# Designing a minibinder against a bacterial antitoxin

The surface covered by this binder consisted of two helical stretches and a long loop, with nonpolar side chains lying among charged ones. It belonged to a bacterial antitoxin of the TIGR02293 family, one component of a toxin-antitoxin system.

Target sequence: MSAIESYAAPERLPTGEAARFARLLNLRDADGFTDLKLAHSVARGLPASAVSAVADMLAASVVARLVPEATLRRARQARKPLSREHSERLYDVARVLDAVGRAYHGDKARVDGFLNRPHPLLEGETPLNLAVSSSAGAEAVLNLIERADAGVAV

Starting binder sequence: SIKEHIEALEKIVAKHAKKIAKVIKSKLSVKEKKAEALKIADEGIKEVMKEGVTEEQGEDMLYPHYFKALDRIDAAQ

Predicted structure:
């Protein structure tokens, strides 16, 4: 079962976003994560298992764009954390997965459809492609989803 | 232009999001609020489709507002 499907029961999700991101990244003691603890973890480098956690929610070919296979293999063999840069990419993708998972109440088919369909308000880019490409791309997707929360006239 | 097209789509989405927000605050029953929010989202989808997007793209644009409305309606209980 995908970690996204747990979003169908929002009362069982941590109220703090850092804990939710830590769960998606399969971090140890995820429910105790604060914003500061997560920031330190990303800066020091996330474990290679965070790549596996994201890969379980997304296609492996997409995840290879975040952390190249050779890099992942070396990190696993050496039992060392990922670079800060790769960890930041995973963090940004986790933020997007959390926002979309909450928006669609954990409906995996709708989450996958949204992430992989060209979006007219993103000039035809897919939300997933933007999220994996850069922090600015992930932010564009988050802003798109957050507008639904605001309910504001344009 | 691409800019004008995006602006037209944004205006349609904002109009329907505003209508949904009014339904959330209305005196309708929970069941009626949810049904009306879906109807408004579906009308928005039809309207953006007139601007050349597919039905699935229209859903991507409007259903986040509908699903958020469900959360807000339930939270008021």
């Amino acid at each position: 079962m995908s970690a996204i499907e747990s979003y169908a029961a929002p009362e069982r999700l941590p109220t703090g976003e850092a804990a939710r991101f830590a769960r998606l990244l399969n971090l140890r003691d995820a429910d105790g994560f604060t914003d500061l603890k997560l920031a330190h973890s990303v800066a020091r480098g996330l474990p290679a298992s965070a790549v596996s956690a994201v890969a379980d929610m997304l296609a492996a070919s997409v995840v290879a764009r975040l952390v190249p296979e050779a890099t992942l293999r070396r990190a696993r063999q050496a039992r060392k954390p990922l670079s800060r840069e790769h960890s930041e990419r995973l963090y940004d993708v986790a933020r997007v997965l959390d926002a979309v998972g909450r928006a669609y109440h954990g409906d995996k088919a709708r989450v996958d459809g949204f992430l992989n369909r060209p979006h007219p308000l993103l000039e035809g880019e897919t939300p997933l492609n933007l999220a994996v490409s850069s922090s600015a791309g992930a932010e564009a997707v988050l802003n798109l989803i957050e507008r639904a929360d605001a309910g504001v006239a344009v | 232009s691409i800019k004008e097209h995006i602006e037209a789509l944004e205006k349609i989405v904002a109009k329907h999001a505003k209508k949904i927000a009014k339904v959330i605050k209305s005196k309708l029953s929970v069941k009626e609020k949810k049904a009306e929010a879906l109807k408004i989202a579906d009308e928005g989808i039809k309207e953006v489709m007139k601007e050349g997007v597919t039905e699935e793209q229209g859903e991507d644009m409007l259903y986040p507002h509908y699903f958020k409305a469900l959360d807000r309606i339930d939270a008021a209980q």

The 77-residue binder approached mainly through its third helix. Its Q57, D60 and M61 met the target's loop around R117, P120 and L121, while its F67, K68 and D71 reached toward target H105 and D149. Every residue below with a number above 77 belongs to the target. All structures and binding effects described here were computed, and would have to be confirmed by experiment.

## Q57→E + F67→E

The first variant, Q57→E + F67→E, was predicted to impair binding severely. In the starting design, binder Q57 lay against target R117 and P120 and hydrogen-bonded to the P118 backbone, while F67 rested on Y104, H105 and R110. The variant could not be placed reliably on the target. Glutamate lacks both glutamine's hydrogen-bond donor and phenylalanine's ring, so either substitution could have contributed. Neither was kept.

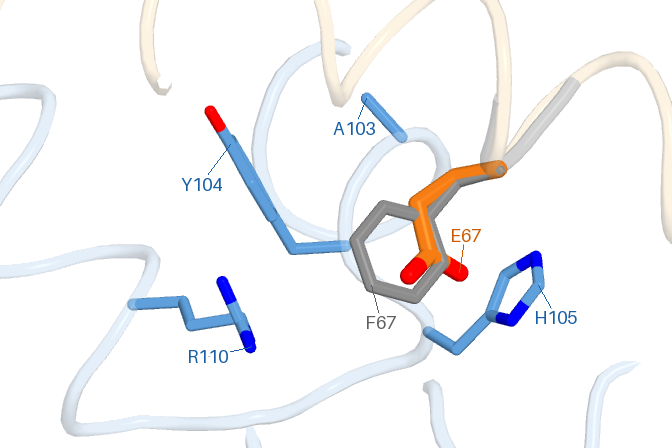
F67→E laid onto the earlier pose, with the old side chain gray, the new one orange, and target A103, Y104, H105 and R110 blue. Each close-up shows one of several predicted models, with close polar atoms joined by dashes; the discussion ignores those that don't recur across predictions.

## I6→Q + F67→D

With I6→Q + F67→D, predicted affinity was far lower than for the starting design. Binder I6, in the first helix, had touched target E123. Both substitutions replaced nonpolar contact surface with polar groups, but no dependable complex emerged to show which mattered.

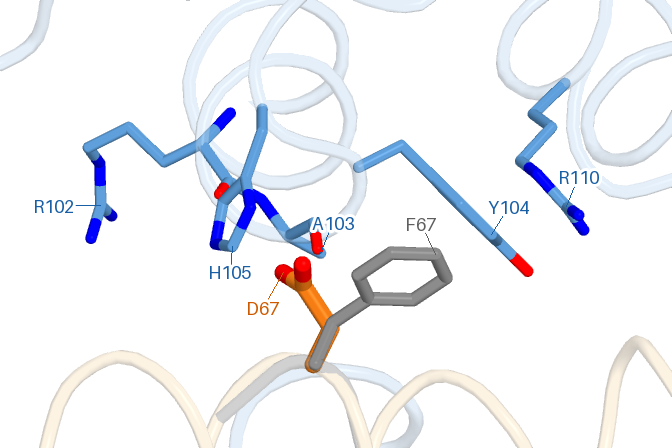
F67→D superimposed on the earlier pose, near target Y104, H105 and R110.

## F67→Q + R72→E

The variant F67→Q + R72→E was expected to be a much weaker binder. Binder R72, in the third helix, had only grazed target D149, A150 and G151. A glutamate there might repel D149, adding to the loss of the ring at 67, although the variant's position was too uncertain to tell.

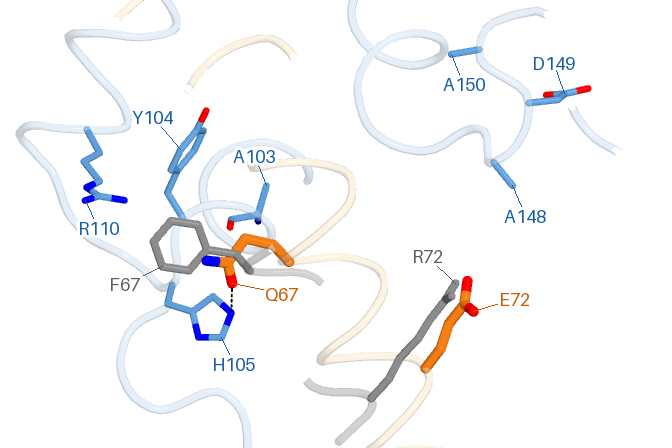
F67→Q + R72→E with target residues including Y104, H105, R110 and D149.

## D60→R + K68→H

Together, D60→R + K68→H were predicted to weaken binding greatly. Both third-helix residues had formed salt bridges, D60 with target R117 and K68 with target D149. Arginine would bring like charges together, and a mostly neutral histidine would pair less well with aspartate. These remained inferences, since no convincing bound arrangement was found.

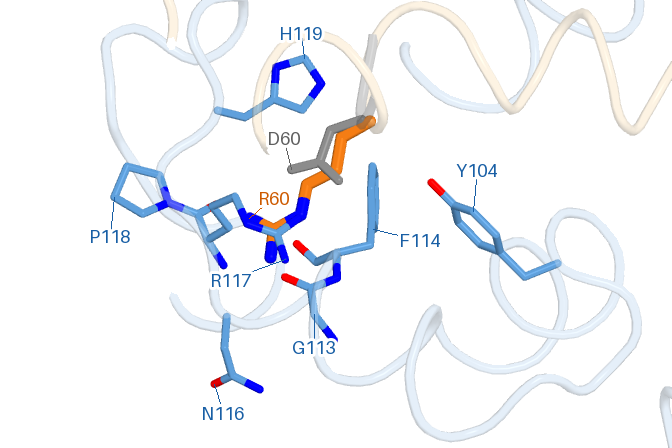
D60→R laid onto the earlier pose, beside target F114 and R117.

## K18→E + Q57→R

Predicted affinity was much lower for K18→E + Q57→R. Binder K18, in the first helix, had scarcely reached target A153, whereas Q57 fitted closely against the target loop. A long, positive side chain beside target R117 was therefore the likelier problem, but the substitutions were not separated and the new contacts were unresolved.

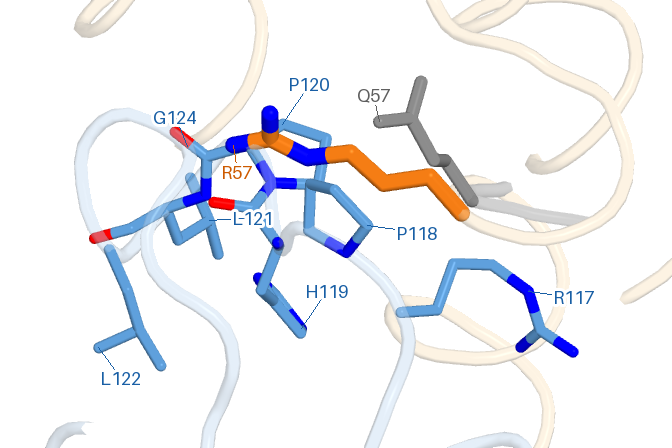
Q57→R overlaid on the earlier pose, with target R117, P118 and P120.

## V53→F + K68→H

The pair V53→F + K68→H was predicted to impair binding, so the starting design remained the best design so far. In a binder loop, F53 met target P120 as valine had. Binder H68 stayed against A148 and D149 but exchanged the salt bridge for hydrogen bonds to the side chain and backbone of D149. The lost charge pairing or the added bulk at 53 may have been responsible.

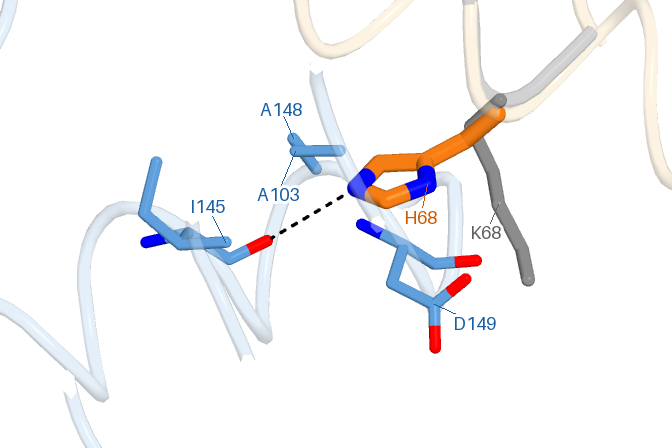
K68→H among target A103, I145, A148 and D149.

## R72→K

On its own, R72→K was predicted to improve binding, and it was carried forward. Arginine had brushed target D149, A150 and G151, and lysine brushed D149 and V152. The positive charge remained near the aspartate on a slimmer side chain, but such faint contacts did not explain the gain.

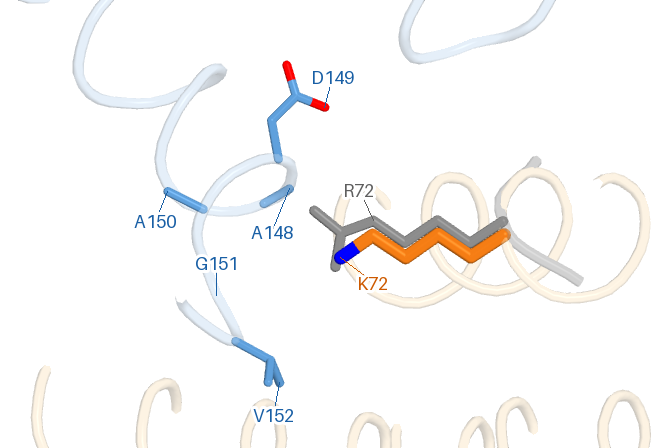
R72→K near target D149, A150, G151 and V152.

## A21→V + D60→E

Added to the K72 design, A21→V + D60→E was predicted to weaken binding sharply. Binder A21, in the first helix, had sat against target V152, and D60 against F114 and R117. No trustworthy placement was obtained. Both substitutions preserved chemical character while adding size, suggesting that at least one site had little spare room.

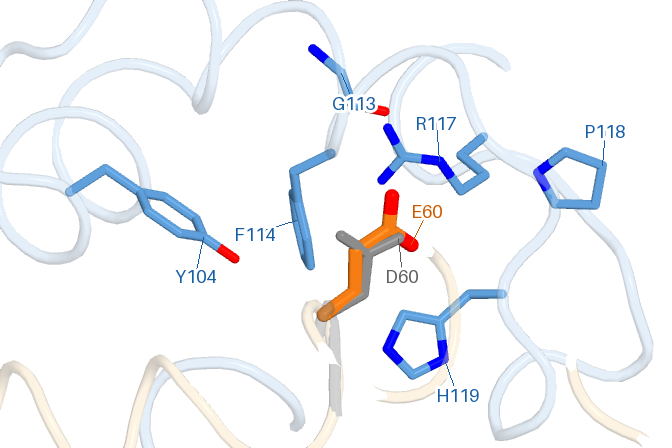
D60→E laid onto the earlier pose, next to target F114 and R117.

## A17→V

The A17→V variant was expected to be a weaker binder and was dropped. In the first helix, alanine had lightly touched target V152, while valine made no lasting contact. Elsewhere, binder E10 lost its salt bridge to R147, H65 its packing with A148, and K68 its packing with D149. Binder P64 gained contact with Y104, and K68 a hydrogen bond to the I145 backbone. The branched side chain may thus have acted indirectly, shifting how the helices sat.

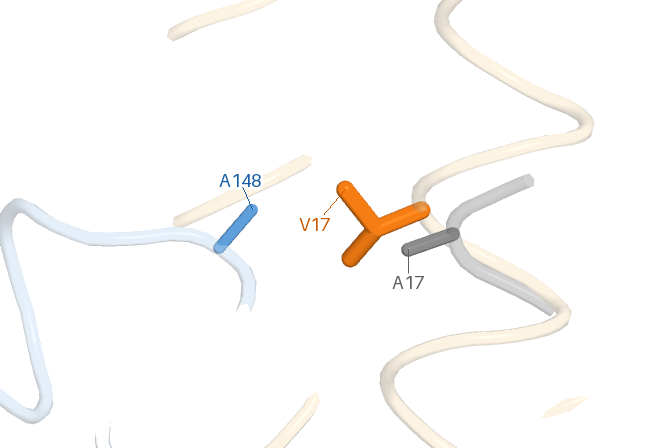
A17→V with target A148.

## A8→E + K68→F

Predicted affinity was higher with A8→E + K68→F, and both joined K72 in the best design so far. Position 8, in the first helix, had no persistent target contact before or after. Binder F68 gave up lysine's salt bridge but lay against target A103, I145 and A148 as well as D149. Binder P64 also met Y104, and the backbone of F67 hydrogen-bonded to H105.

Covering a nonpolar patch with a ring can be worth more than an exposed salt bridge, whose charges water already stabilizes. This made F68 the plausible cause, although it was not tested apart from E8.

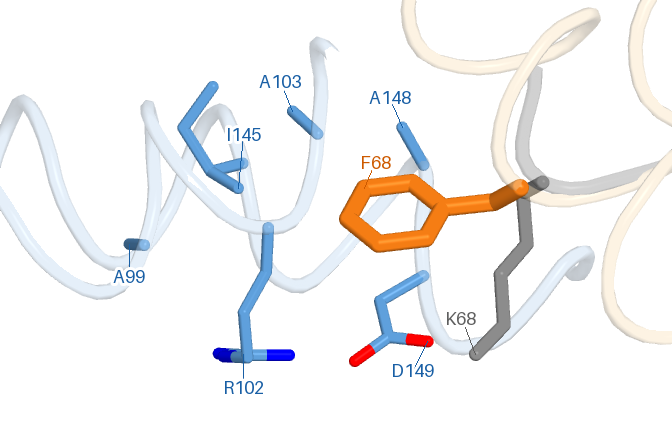
K68→F among target A103, I145, A148 and D149.

## K72→N

The substitution K72→N was predicted to impair binding, so lysine stayed. Its glancing contact with target D149 gave way to equally light ones with V152 and A153. Losing a positive charge near D149 may have mattered, though charge alone could not explain the earlier difference between lysine and arginine.

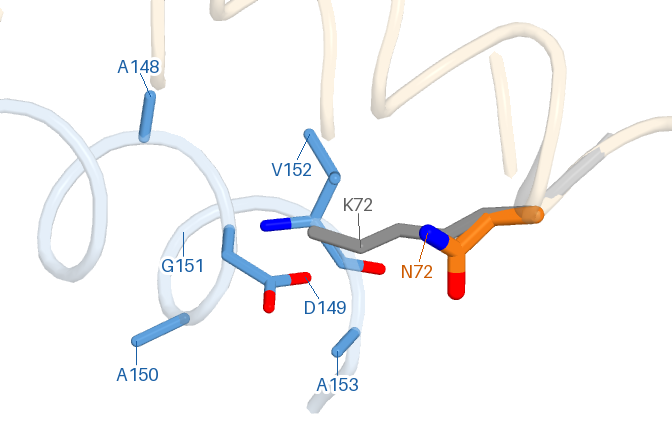
K72→N near target D149, V152 and A153.

## I2→T + E51→K

Predicted affinity was essentially unchanged by I2→T + E51→K, and neither was retained. Near the binder's N terminus, threonine skimmed target E123 just as isoleucine had. Position 51, in the second helix, held no steady contact with either charge.

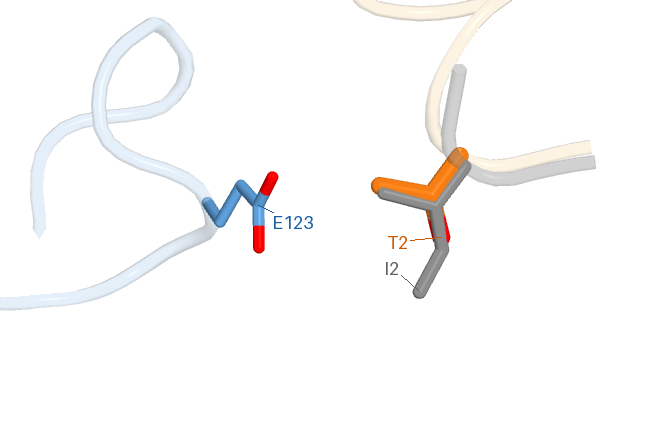
I2→T beside target E123.

## D60→R

Made alone, D60→R was expected to give a far weaker binder. Aspartate had nestled against target F114 and formed a salt bridge with R117, whereas the arginine variant had no well-defined bound position. Here the effect could be assigned to position 60. Charge repulsion and extra bulk were both reasonable explanations.

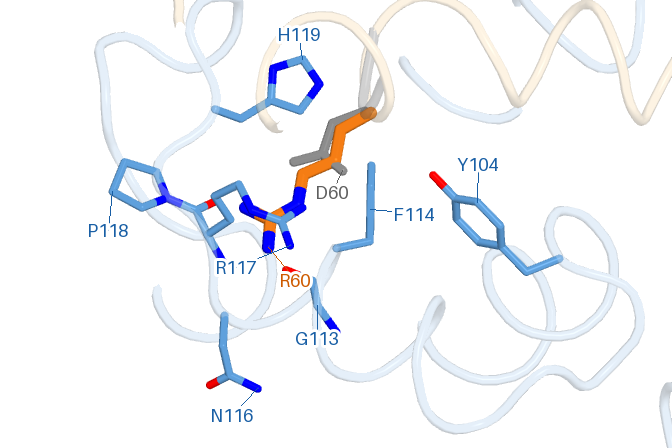
D60→R superimposed on the earlier pose, with target Y104, F114 and R117.

## E59→F

The E59→F variant was predicted to bind about as well as the best design so far and was not adopted. At this third-helix position, both side chains only just reached target Y104. A ring probably offers little unless it has a surface to cover.

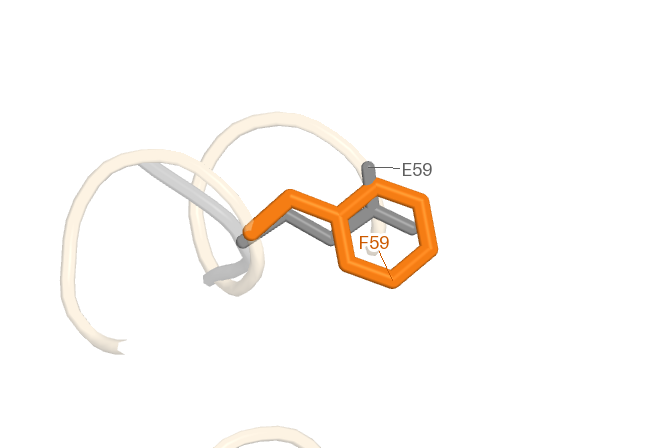
E59→F, with no target residue close enough to be drawn.

## L9→F + K18→R

Combining L9→F + K18→R left predicted binding much the same. In the first helix, F9 extended leucine's contact with target L121 to include P120, and R18 grazed G151 where lysine had made no stable contact. The additional contacts brought no evident benefit, and neither substitution was carried forward.

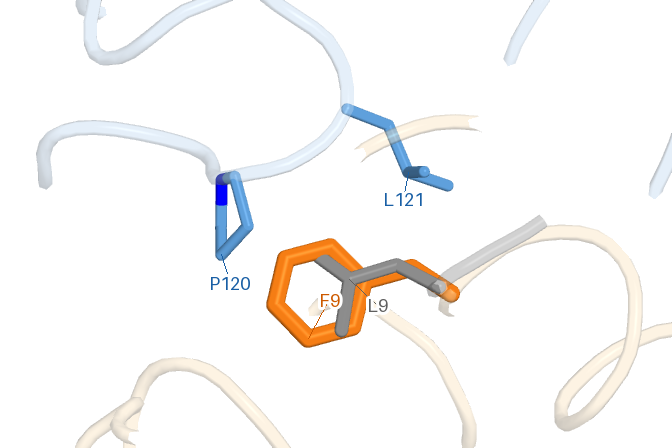
L9→F beside target P120 and L121.

## L9→Y

With L9→Y, predicted affinity was also about level. Tyrosine reached target P120 and L121, as phenylalanine had. The position appeared to accept several large, mostly nonpolar side chains, and leucine remained.

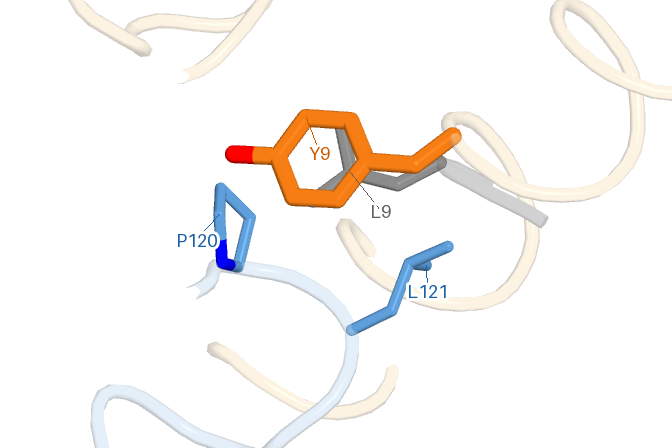
L9→Y beside target P120 and L121.

## I20→L + F67→N

The variant I20→L + F67→N was expected to be a comparable binder and was not kept. Binder N67 lost the ring's contacts with target Y104 and R110, but retained the packing and backbone hydrogen bond with H105 and added a hydrogen bond to the A103 backbone. Binder L20, in the first helix, and A69 both made new contact with V152.

A ring at 67 was therefore dispensable in this setting. The new contacts may have compensated, or F68 may have supplied support that the earlier variants at 67 lacked.

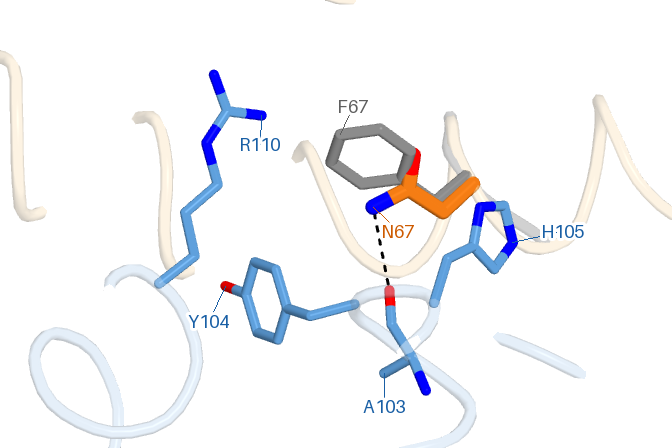
F67→N with target A103, Y104, H105 and R110.

## E10→D + F68→A

Binding was predicted to weaken greatly with E10→D + F68→A. Binder E10, in the first helix, had formed a salt bridge with target R147, and F68 had covered A103, I145 and A148. Aspartate might fall short of the arginine, and alanine would leave much of the patch bare. No credible complex was obtained, and the share of each substitution was unknown.

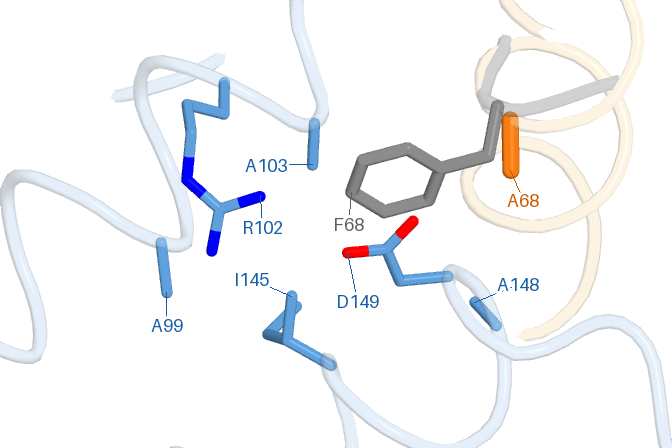
F68→A laid onto the earlier pose, among target A103, I145, A148 and D149.

## The final design

The best design overall carried A8→E + K68→F + R72→K. Its predicted affinity was far higher than that of the starting design, and its interface was modelled with confidence.

Final binder sequence: SIKEHIEELEKIVAKHAKKIAKVIKSKLSVKEKKAEALKIADEGIKEVMKEGVTEEQGEDMLYPHYFFALDKIDAAQ

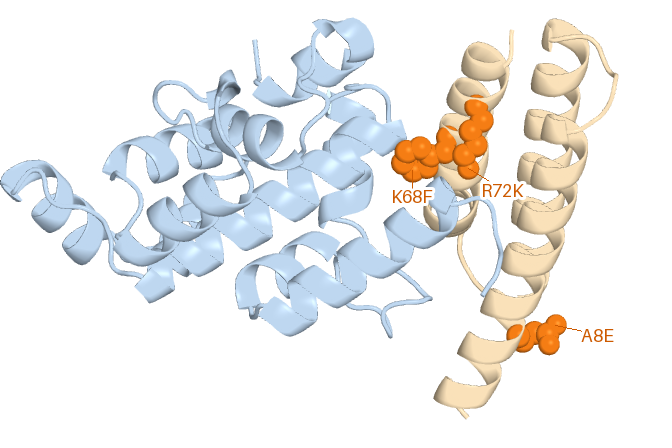
The whole final complex, with the target pale blue, the binder pale orange, and side chains that differ from the start as orange spheres.

## What this target wants from a binder

The predictions favored an interface carried by the binder's third helix, with a short acidic side chain at 60 facing target R117 and a large nonpolar ring at 68 over A103, I145 and A148. The favored designs also retained the neutral amide of Q57 at the P118 backbone, M61 against P120 and L121, D71 at H105, and the first helix's E10 opposite R147, although none of these was tested singly. Position 67 accommodated phenylalanine or, alongside L20 and F68, a hydrogen-bonding asparagine. Lysine was preferred at 72.

The clearest thing to avoid, according to the predictions, was arginine at 60, followed by valine at 17 and asparagine at 72. Charged residues at 57, acidic residues at 67, glutamate at 60, and alanine or histidine at 68 were also suspect, but appeared only in paired substitutions. Aromatic rings at 9 or 59 and the substitutions at 2 and 51 made little predicted difference.